# Shaping a minibinder against a DUF2147 protein

The surface this binder covers is built mostly of strands and the loops beside them, with many tyrosines set among charged side chains. It belongs to a DUF2147 domain-containing protein from Flavobacteriaceae, and the binder is a helical miniprotein of 83 residues.

Target sequence: MKQLLLTFLCLITLISCAQNNDEIVGTWTVKNQYYEAEYEVVEYKGKFFGKIHYYNDGKNEYKGNNEKKDYFLTDVEKKGKKYINGKMYLPGGSYYEVIFTLKNKDKLEALMTVEGQPYKETWKRKKKK

Starting binder: NLEDLTEEELLELIEKDPSAASEFSRYPFLPLAIEFIERRIARLRRELAEGGGDAAAIEARIAALEAELERYYEMYKKLQEEQ

Co-folded model of the target and the binder:
Amino acid sequence: MKQLLLTFLCLITLISCAQNNDEIVGTWTVKNQYYEAEYEVVEYKGKFFGKIHYYNDGKNEYKGNNEKKDYFLTDVEKKGKKYINGKMYLPGGSYYEVIFTLKNKDKLEALMTVEGQPYKETWKRKKKK
Amino acid sequence: NLEDLTEEELLELIEKDPSAASEFSRYPFLPLAIEFIERRIARLRRELAEGGGDAAAIEARIAALEAELERYYEMYKKLQEEQ
Repeated sequence: MKQLLLTFLCLITLISCAQNNDEIVGTWTVKNQYYEAEYEVVEYKGKFFGKIHYYNDGKNEYKGNNEKKDYFLTDVEKKGKKYINGKMYLPGGSYYEVIFTLKNKDKLEALMTVEGQPYKETWKRKKKK
Repeated sequence: NLEDLTEEELLELIEKDPSAASEFSRYPFLPLAIEFIERRIARLRRELAEGGGDAAAIEARIAALEAELERYYEMYKKLQEEQ
């Protein structure tokens, strides 16, 4: 009786542990000299995707709502502490490749090549409310 | 209708055809792309004025970058008109 109950509890615990989200998943803010934005990273079929919640570059402002599914970041794959193969789409089908490095649980570094030049920006995890 | 898709259906579409994301993208890097193209044009114009290298090749590069820049300006203008 006690051994059967203990075995059953171990199985439940193992199943529960398998459902933890990757640390890249969540809501991230960015602010730099070009724009400010809020992004959400989600996981789908072992890859990661990003959508826009908010964007402002001083001339254009986008105040999305959670019902809009404004995906721009696709096909991110985890490789160790890096997240590789990401594509950041522009309107019209062009994209920049991006590599992320999770510096800590709240700091995500994005490295891109933009028009032949390396470009780096930092995404900060948004505090949950 | 694309607005009728659930988020999971949309993610499946994008996972199978990533370029579909370009239909939903908003502005994430247009200002950045414009700035960097403008910097490249400025560098090439300085190189041309200083007589360094093949002038015809430099002029061709500038013309191609100016065409790309014009496309990005038009995309950016279109997004403003959607406001």

Every structure and every shift in binding here is a prediction, with nothing measured. Each step makes one or more changes to the incumbent, the best binder so far, and is judged against it.

## Step 1: E15L

What happens when a glutamate in the binder's first helix becomes leucine?

Result: The variant scores about level and is set aside. E15 lies against target Y44 and F49. Leucine keeps both and also touches target K45 and K47, so either side chain seems able to cover these rings.

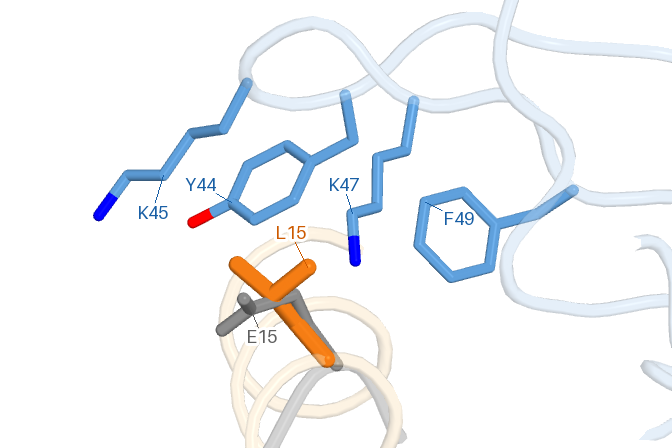
E15L beside target Y44, K45, K47 and F49, with the old side chain gray, the new one orange and target residues blue. Dashes in these pictures mark polar contacts in a single prediction; the text follows the consensus of the predictions, so the two can differ.

## Step 2: E8I, I14L and E68R

How do two changes in helix 1 combine with a charge reversal in helix 4?

Result: Together they score above the incumbent, and all are carried forward. E68 sits near the like charge of target E115, whereas R68 forms a salt bridge with it. I8 only grazes target Y44, and L14 keeps target F49 and Y71 but loses T74. Binder Y27 and P28 also gain contacts. Turning repulsion into attraction is a plausible cause, though no change is tested alone.

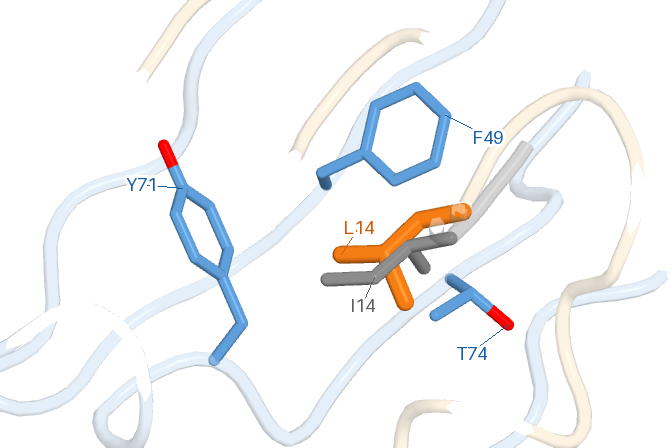
I14L with target F49, Y71 and T74.

## Step 3: A55P

Does proline at binder position 55, in helix 4, make a difference?

Result: The score hardly moves, and alanine stays. Neither residue makes steady contact with the target, which may explain the indifference.

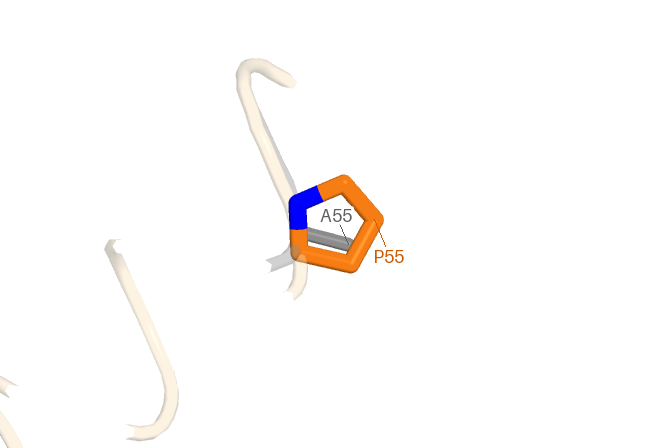
A55P, with no target residue near enough to draw.

## Step 4: E12D, S25N and Y76E

What follows from polar substitutions in helix 1, the central loop and helix 4?

Result: This trio ties with the incumbent and is not kept. D12 preserves the hydrogen bond to target Y44 and the salt bridge to K45. N25 stays against target F72 and adds a hydrogen bond to the backbone of target Y89. E76 gives up the tyrosine's contacts with target D57, K59 and N60, and brings a like charge near D57. Gains and losses may cancel.

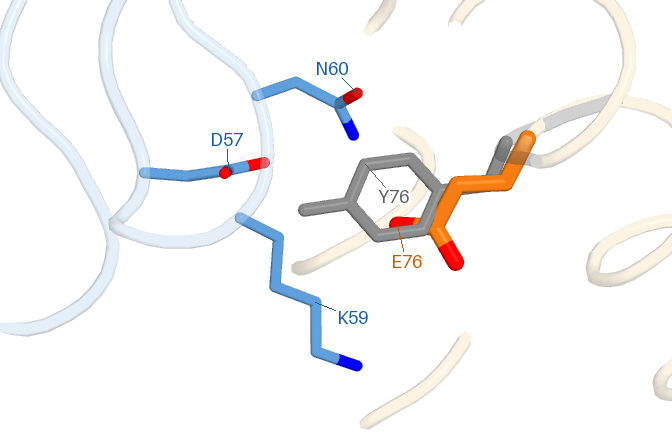
Y76E with target D57, K59 and N60.

## Step 5: R68Y

What does tyrosine do in place of the helix 4 arginine?

Result: It scores below the incumbent, so R68 remains. Tyrosine touches target E115 but cannot form the salt bridge. The binder shifts, and its Y27, P28 and L32 each lose a contact. With the earlier glutamate, this suggests that positive charge suits the position.

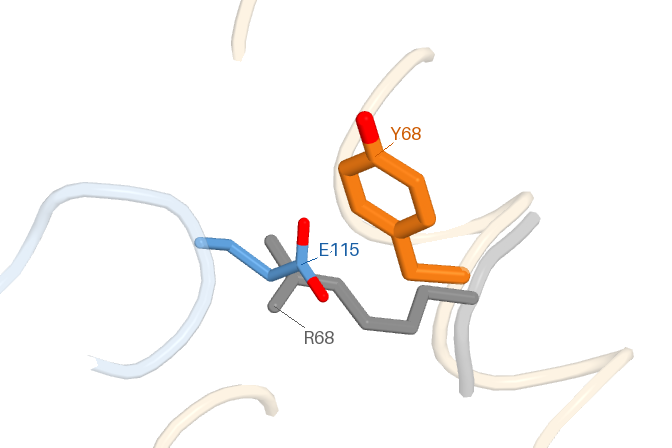
R68Y near target E115, with the old binder laid onto the new pose.

## Step 6: F29E

How does the central loop respond when an aromatic ring becomes an acid?

Result: The two score about alike, and F29 stays. Phenylalanine touches target F72, M88 and M112, while glutamate keeps only F72. The contacts do not explain why this loss costs so little.

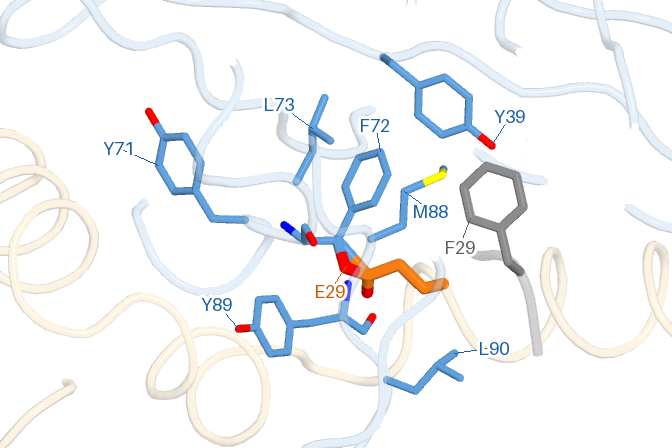
F29E among target residues including Y39, F72, M88 and L90.

## Step 7: P31H

What about histidine for the proline near the start of helix 3?

Result: P31H scores above the incumbent and takes its place. Proline touches target Y55 and D57. Histidine keeps only D57, while binder F29 gains target E121. A polar ring may suit the neighboring aspartate, but no hydrogen bond or salt bridge appears to support that idea.

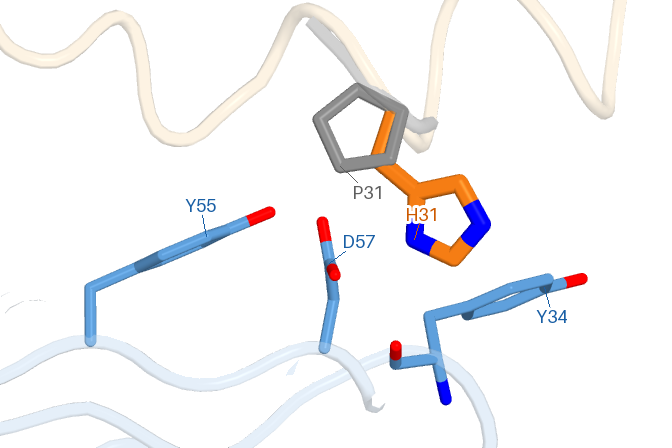
P31H with target Y34, Y55 and D57.

## Step 8: E7M, I37Q and R39H

What comes of altering one residue in helix 1 and two in helix 3?

Result: The variant falls far below the incumbent and is dropped. It cannot be placed reliably on the target, so only the old contacts inform us. E7 forms a salt bridge with target K51 and a hydrogen bond to Y71, I37 rests against target E115, and R39 hydrogen-bonds to target Y34. Methionine cannot replace those polar bonds, but the blame cannot be assigned to any one change.

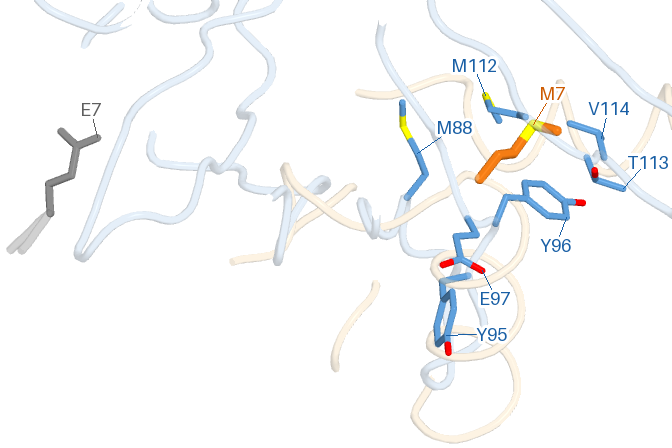
E7M, with the variant laid onto the earlier design's pose and target residues including M88, Y96, M112 and V114 drawn.

## Step 9: Q83R

Does the identity of the binder's last residue matter?

Result: Arginine scores below glutamine, which is retained. Q83 hydrogen-bonds to the backbone of target E61, whereas R83 merely brushes target K59, N60 and E61. Binder Q80 also loses its hydrogen bond to target N60. The shorter, neutral amide probably fits this edge better.

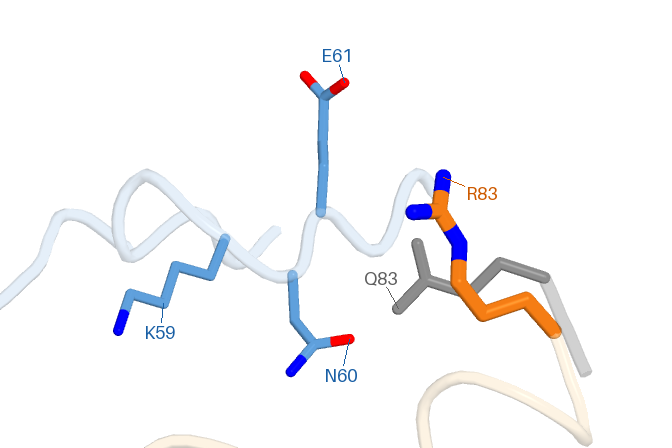
Q83R with target K59, N60 and E61.

## Step 10: S19I, F24R and F36Q

What if a helix 2 serine turns hydrophobic while two phenylalanines turn polar?

Result: The score lands far below the incumbent's, and none is adopted. No dependable binding arrangement emerges. In the incumbent, S19 touches target Y89, and F24 lightly meets target K69, D70 and Y71. F36, in helix 3, spreads across target Y34, V114, E115, Q117 and Y119. Losing that broad contact is a reasonable suspect, although this step cannot separate the changes.

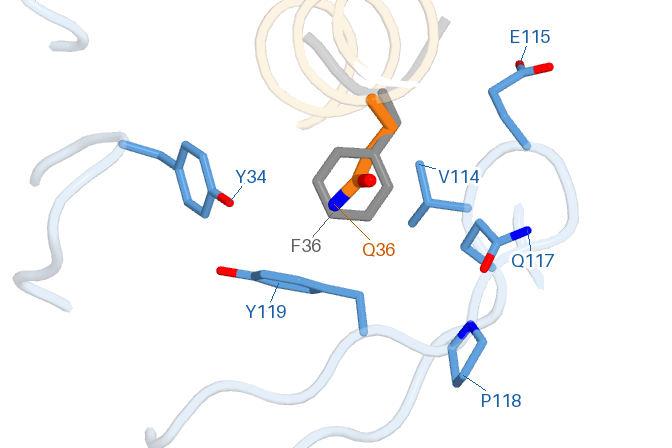
F36Q with target Y34, V114, E115, Q117, P118 and Y119.

## Step 11: S22N

How does asparagine compare with serine in helix 2?

Result: S22N scores below the incumbent and is discarded. Serine sits against target Y89 and hydrogen-bonds to the backbone of G93. Asparagine loses both, making only glancing contact with target L90, G92 and G93. A short hydroxyl side chain seems better matched to this close approach.

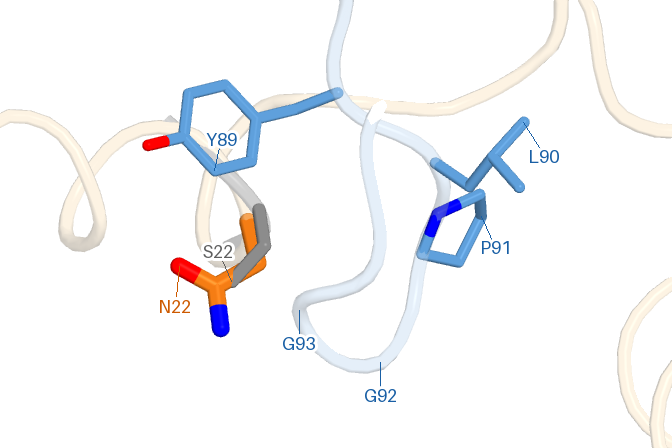
S22N beside the target stretch from Y89 to G93.

## Step 12: S25A

What happens when a serine in the central loop loses its hydroxyl?

Result: Alanine scores above serine, giving a new incumbent. Both touch target F72, and binder S22 now also nestles against target G93. A methyl group may suit the aromatic neighbor better than a hydroxyl with no target partner. That is tentative, since asparagine here was part of a tie in step 4.

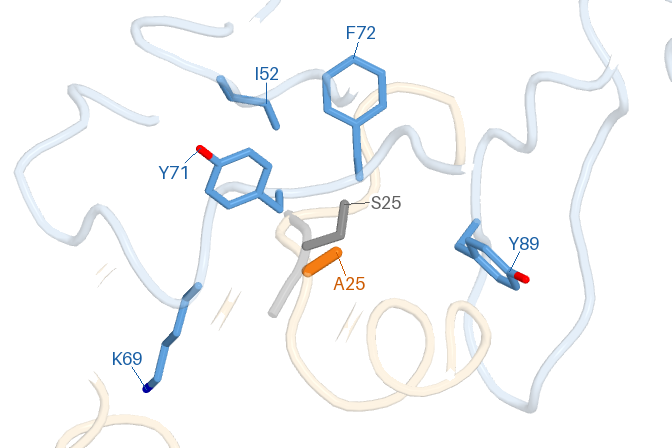
S25A with target I52, K69, Y71, F72 and Y89.

## Step 13: F36T

What does a small, branched side chain do at position 36 of helix 3?

Result: Threonine scores far below the incumbent, so F36 stays. T36 keeps target E115 and Q117 and hydrogen-bonds to Y119, but loses Y34 and V114. Farther away, binder S19 and S22 lose their hydrogen bonds to the target, while binder R26 gains a salt bridge with target D70. The new bonds apparently cannot replace the ring's broad coverage, which also fits step 10.

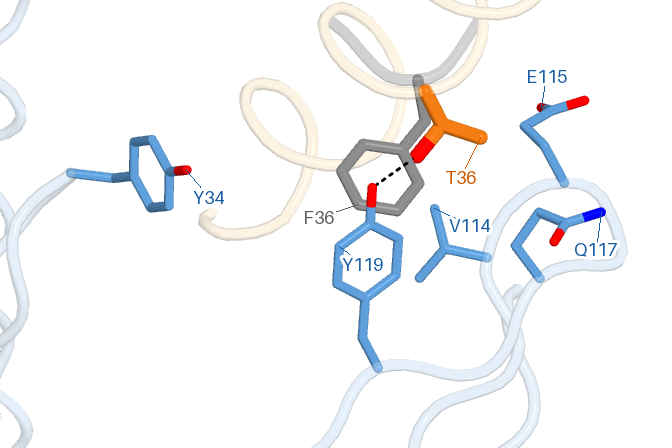
F36T with target Y34, V114, E115, Q117 and Y119.

## Step 14: F24L

How does leucine fare in place of the loop's F24?

Result: It comes in below the incumbent and is not taken up. F24 now lies against target K68 and K69, while leucine only skims target K69, D70 and Y71. Binder L10, L14 and S22 also lose contacts, despite some gains elsewhere. A flat ring may cover the lysines' hydrocarbon stems better.

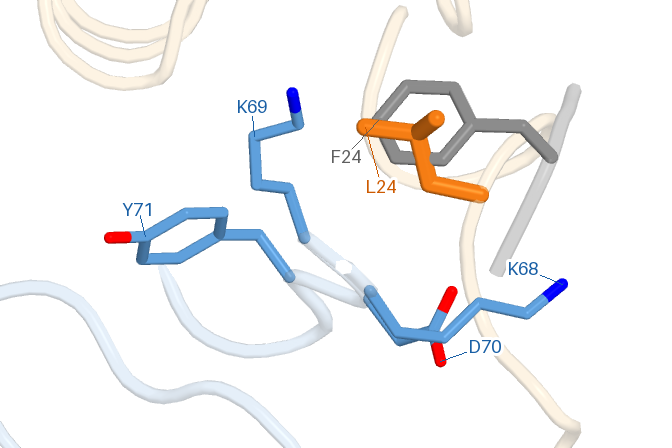
F24L with target K68, K69, D70 and Y71.

## Step 15: A33P

What does proline do at position 33 of helix 3?

Result: A33P scores far below the incumbent, and alanine is kept. Alanine touches target L90 and Y96. Proline keeps Y96 but trades L90 for V114 and E115, and contacts rearrange as far away as helix 1. Lacking a backbone NH, proline may distort a helix that, unlike the site in step 3, meets the target directly.

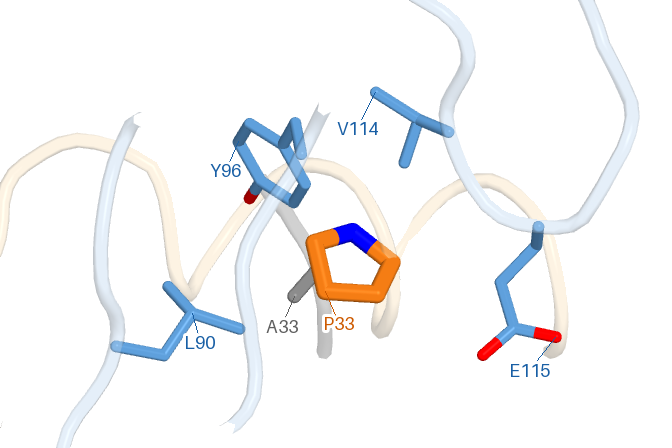
A33P with target L90, Y96, V114 and E115.

## Step 16: L30Y

What follows when the leucine opening helix 3 becomes tyrosine?

Result: The variant scores far below the incumbent and is rejected. Both residues touch target L90 and P91, and tyrosine adds a hydrogen bond to the P91 backbone. However, binder P18 and S19 lose their hold on target Y89. The larger ring may unseat helix 2, outweighing its local gain.

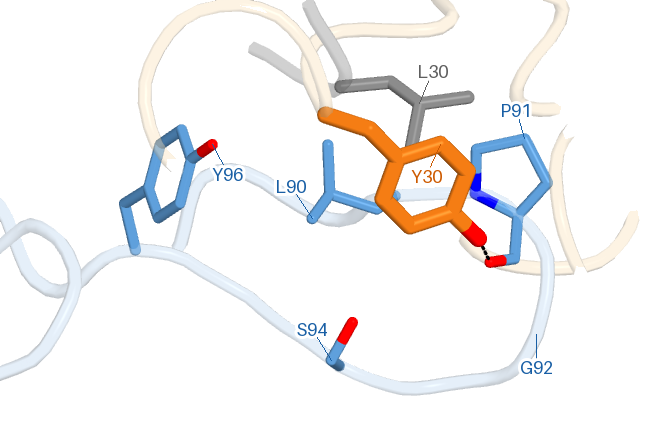
L30Y with target L90, P91, G92, S94 and Y96.

## The final design

The best design is the incumbent from step 12, carrying E8I, I14L, S25A, P31H and E68R. It scores far above the start, and its interface is predicted with confidence.

Final binder: NLEDLTEIELLELLEKDPSAASEFARYPFLHLAIEFIERRIARLRRELAEGGGDAAAIEARIAALEARLERYYEMYKKLQEEQ

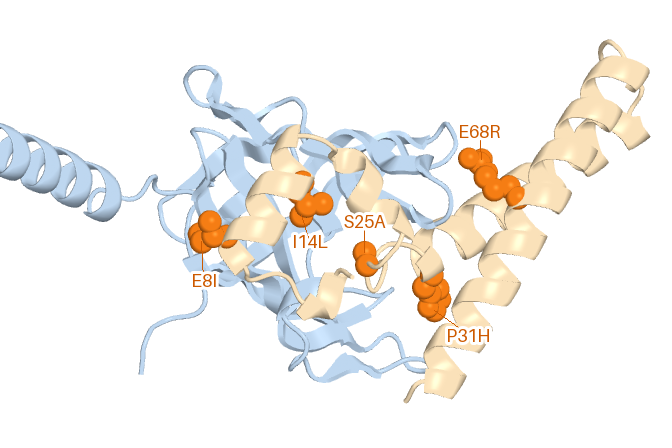
The final complex, with the target pale blue, the binder pale orange and side chains that differ from the start as orange spheres.

## What this target wants

The predictions favor a broad aromatic side chain at binder position 36, spanning target Y34, V114 and Y119. They prefer leucine at 30 and alanine at 33, both against target L90, and phenylalanine at 24 against target K68 and K69. Small residues suit the close approaches, with serine at 22 by target G93 and alanine at 25 by target F72.

Among polar positions, they favor arginine at 68 opposite target E115, histidine at 31 beside target D57, and glutamine at 83 by the backbone of target E61. Helix 1 covers target Y44, F49 and Y71 with L11 and L14 and pairs E7 with target K51, though these residues' separate contributions are untested.

Binder positions 15, 29 and 55 tolerate the substitutions tried. The predictions argue against shrinking F36, putting proline at 33, enlarging 22 or 30, and removing the charge at 68. They also caution against accepting a new hydrogen bond at the cost of the surrounding fit.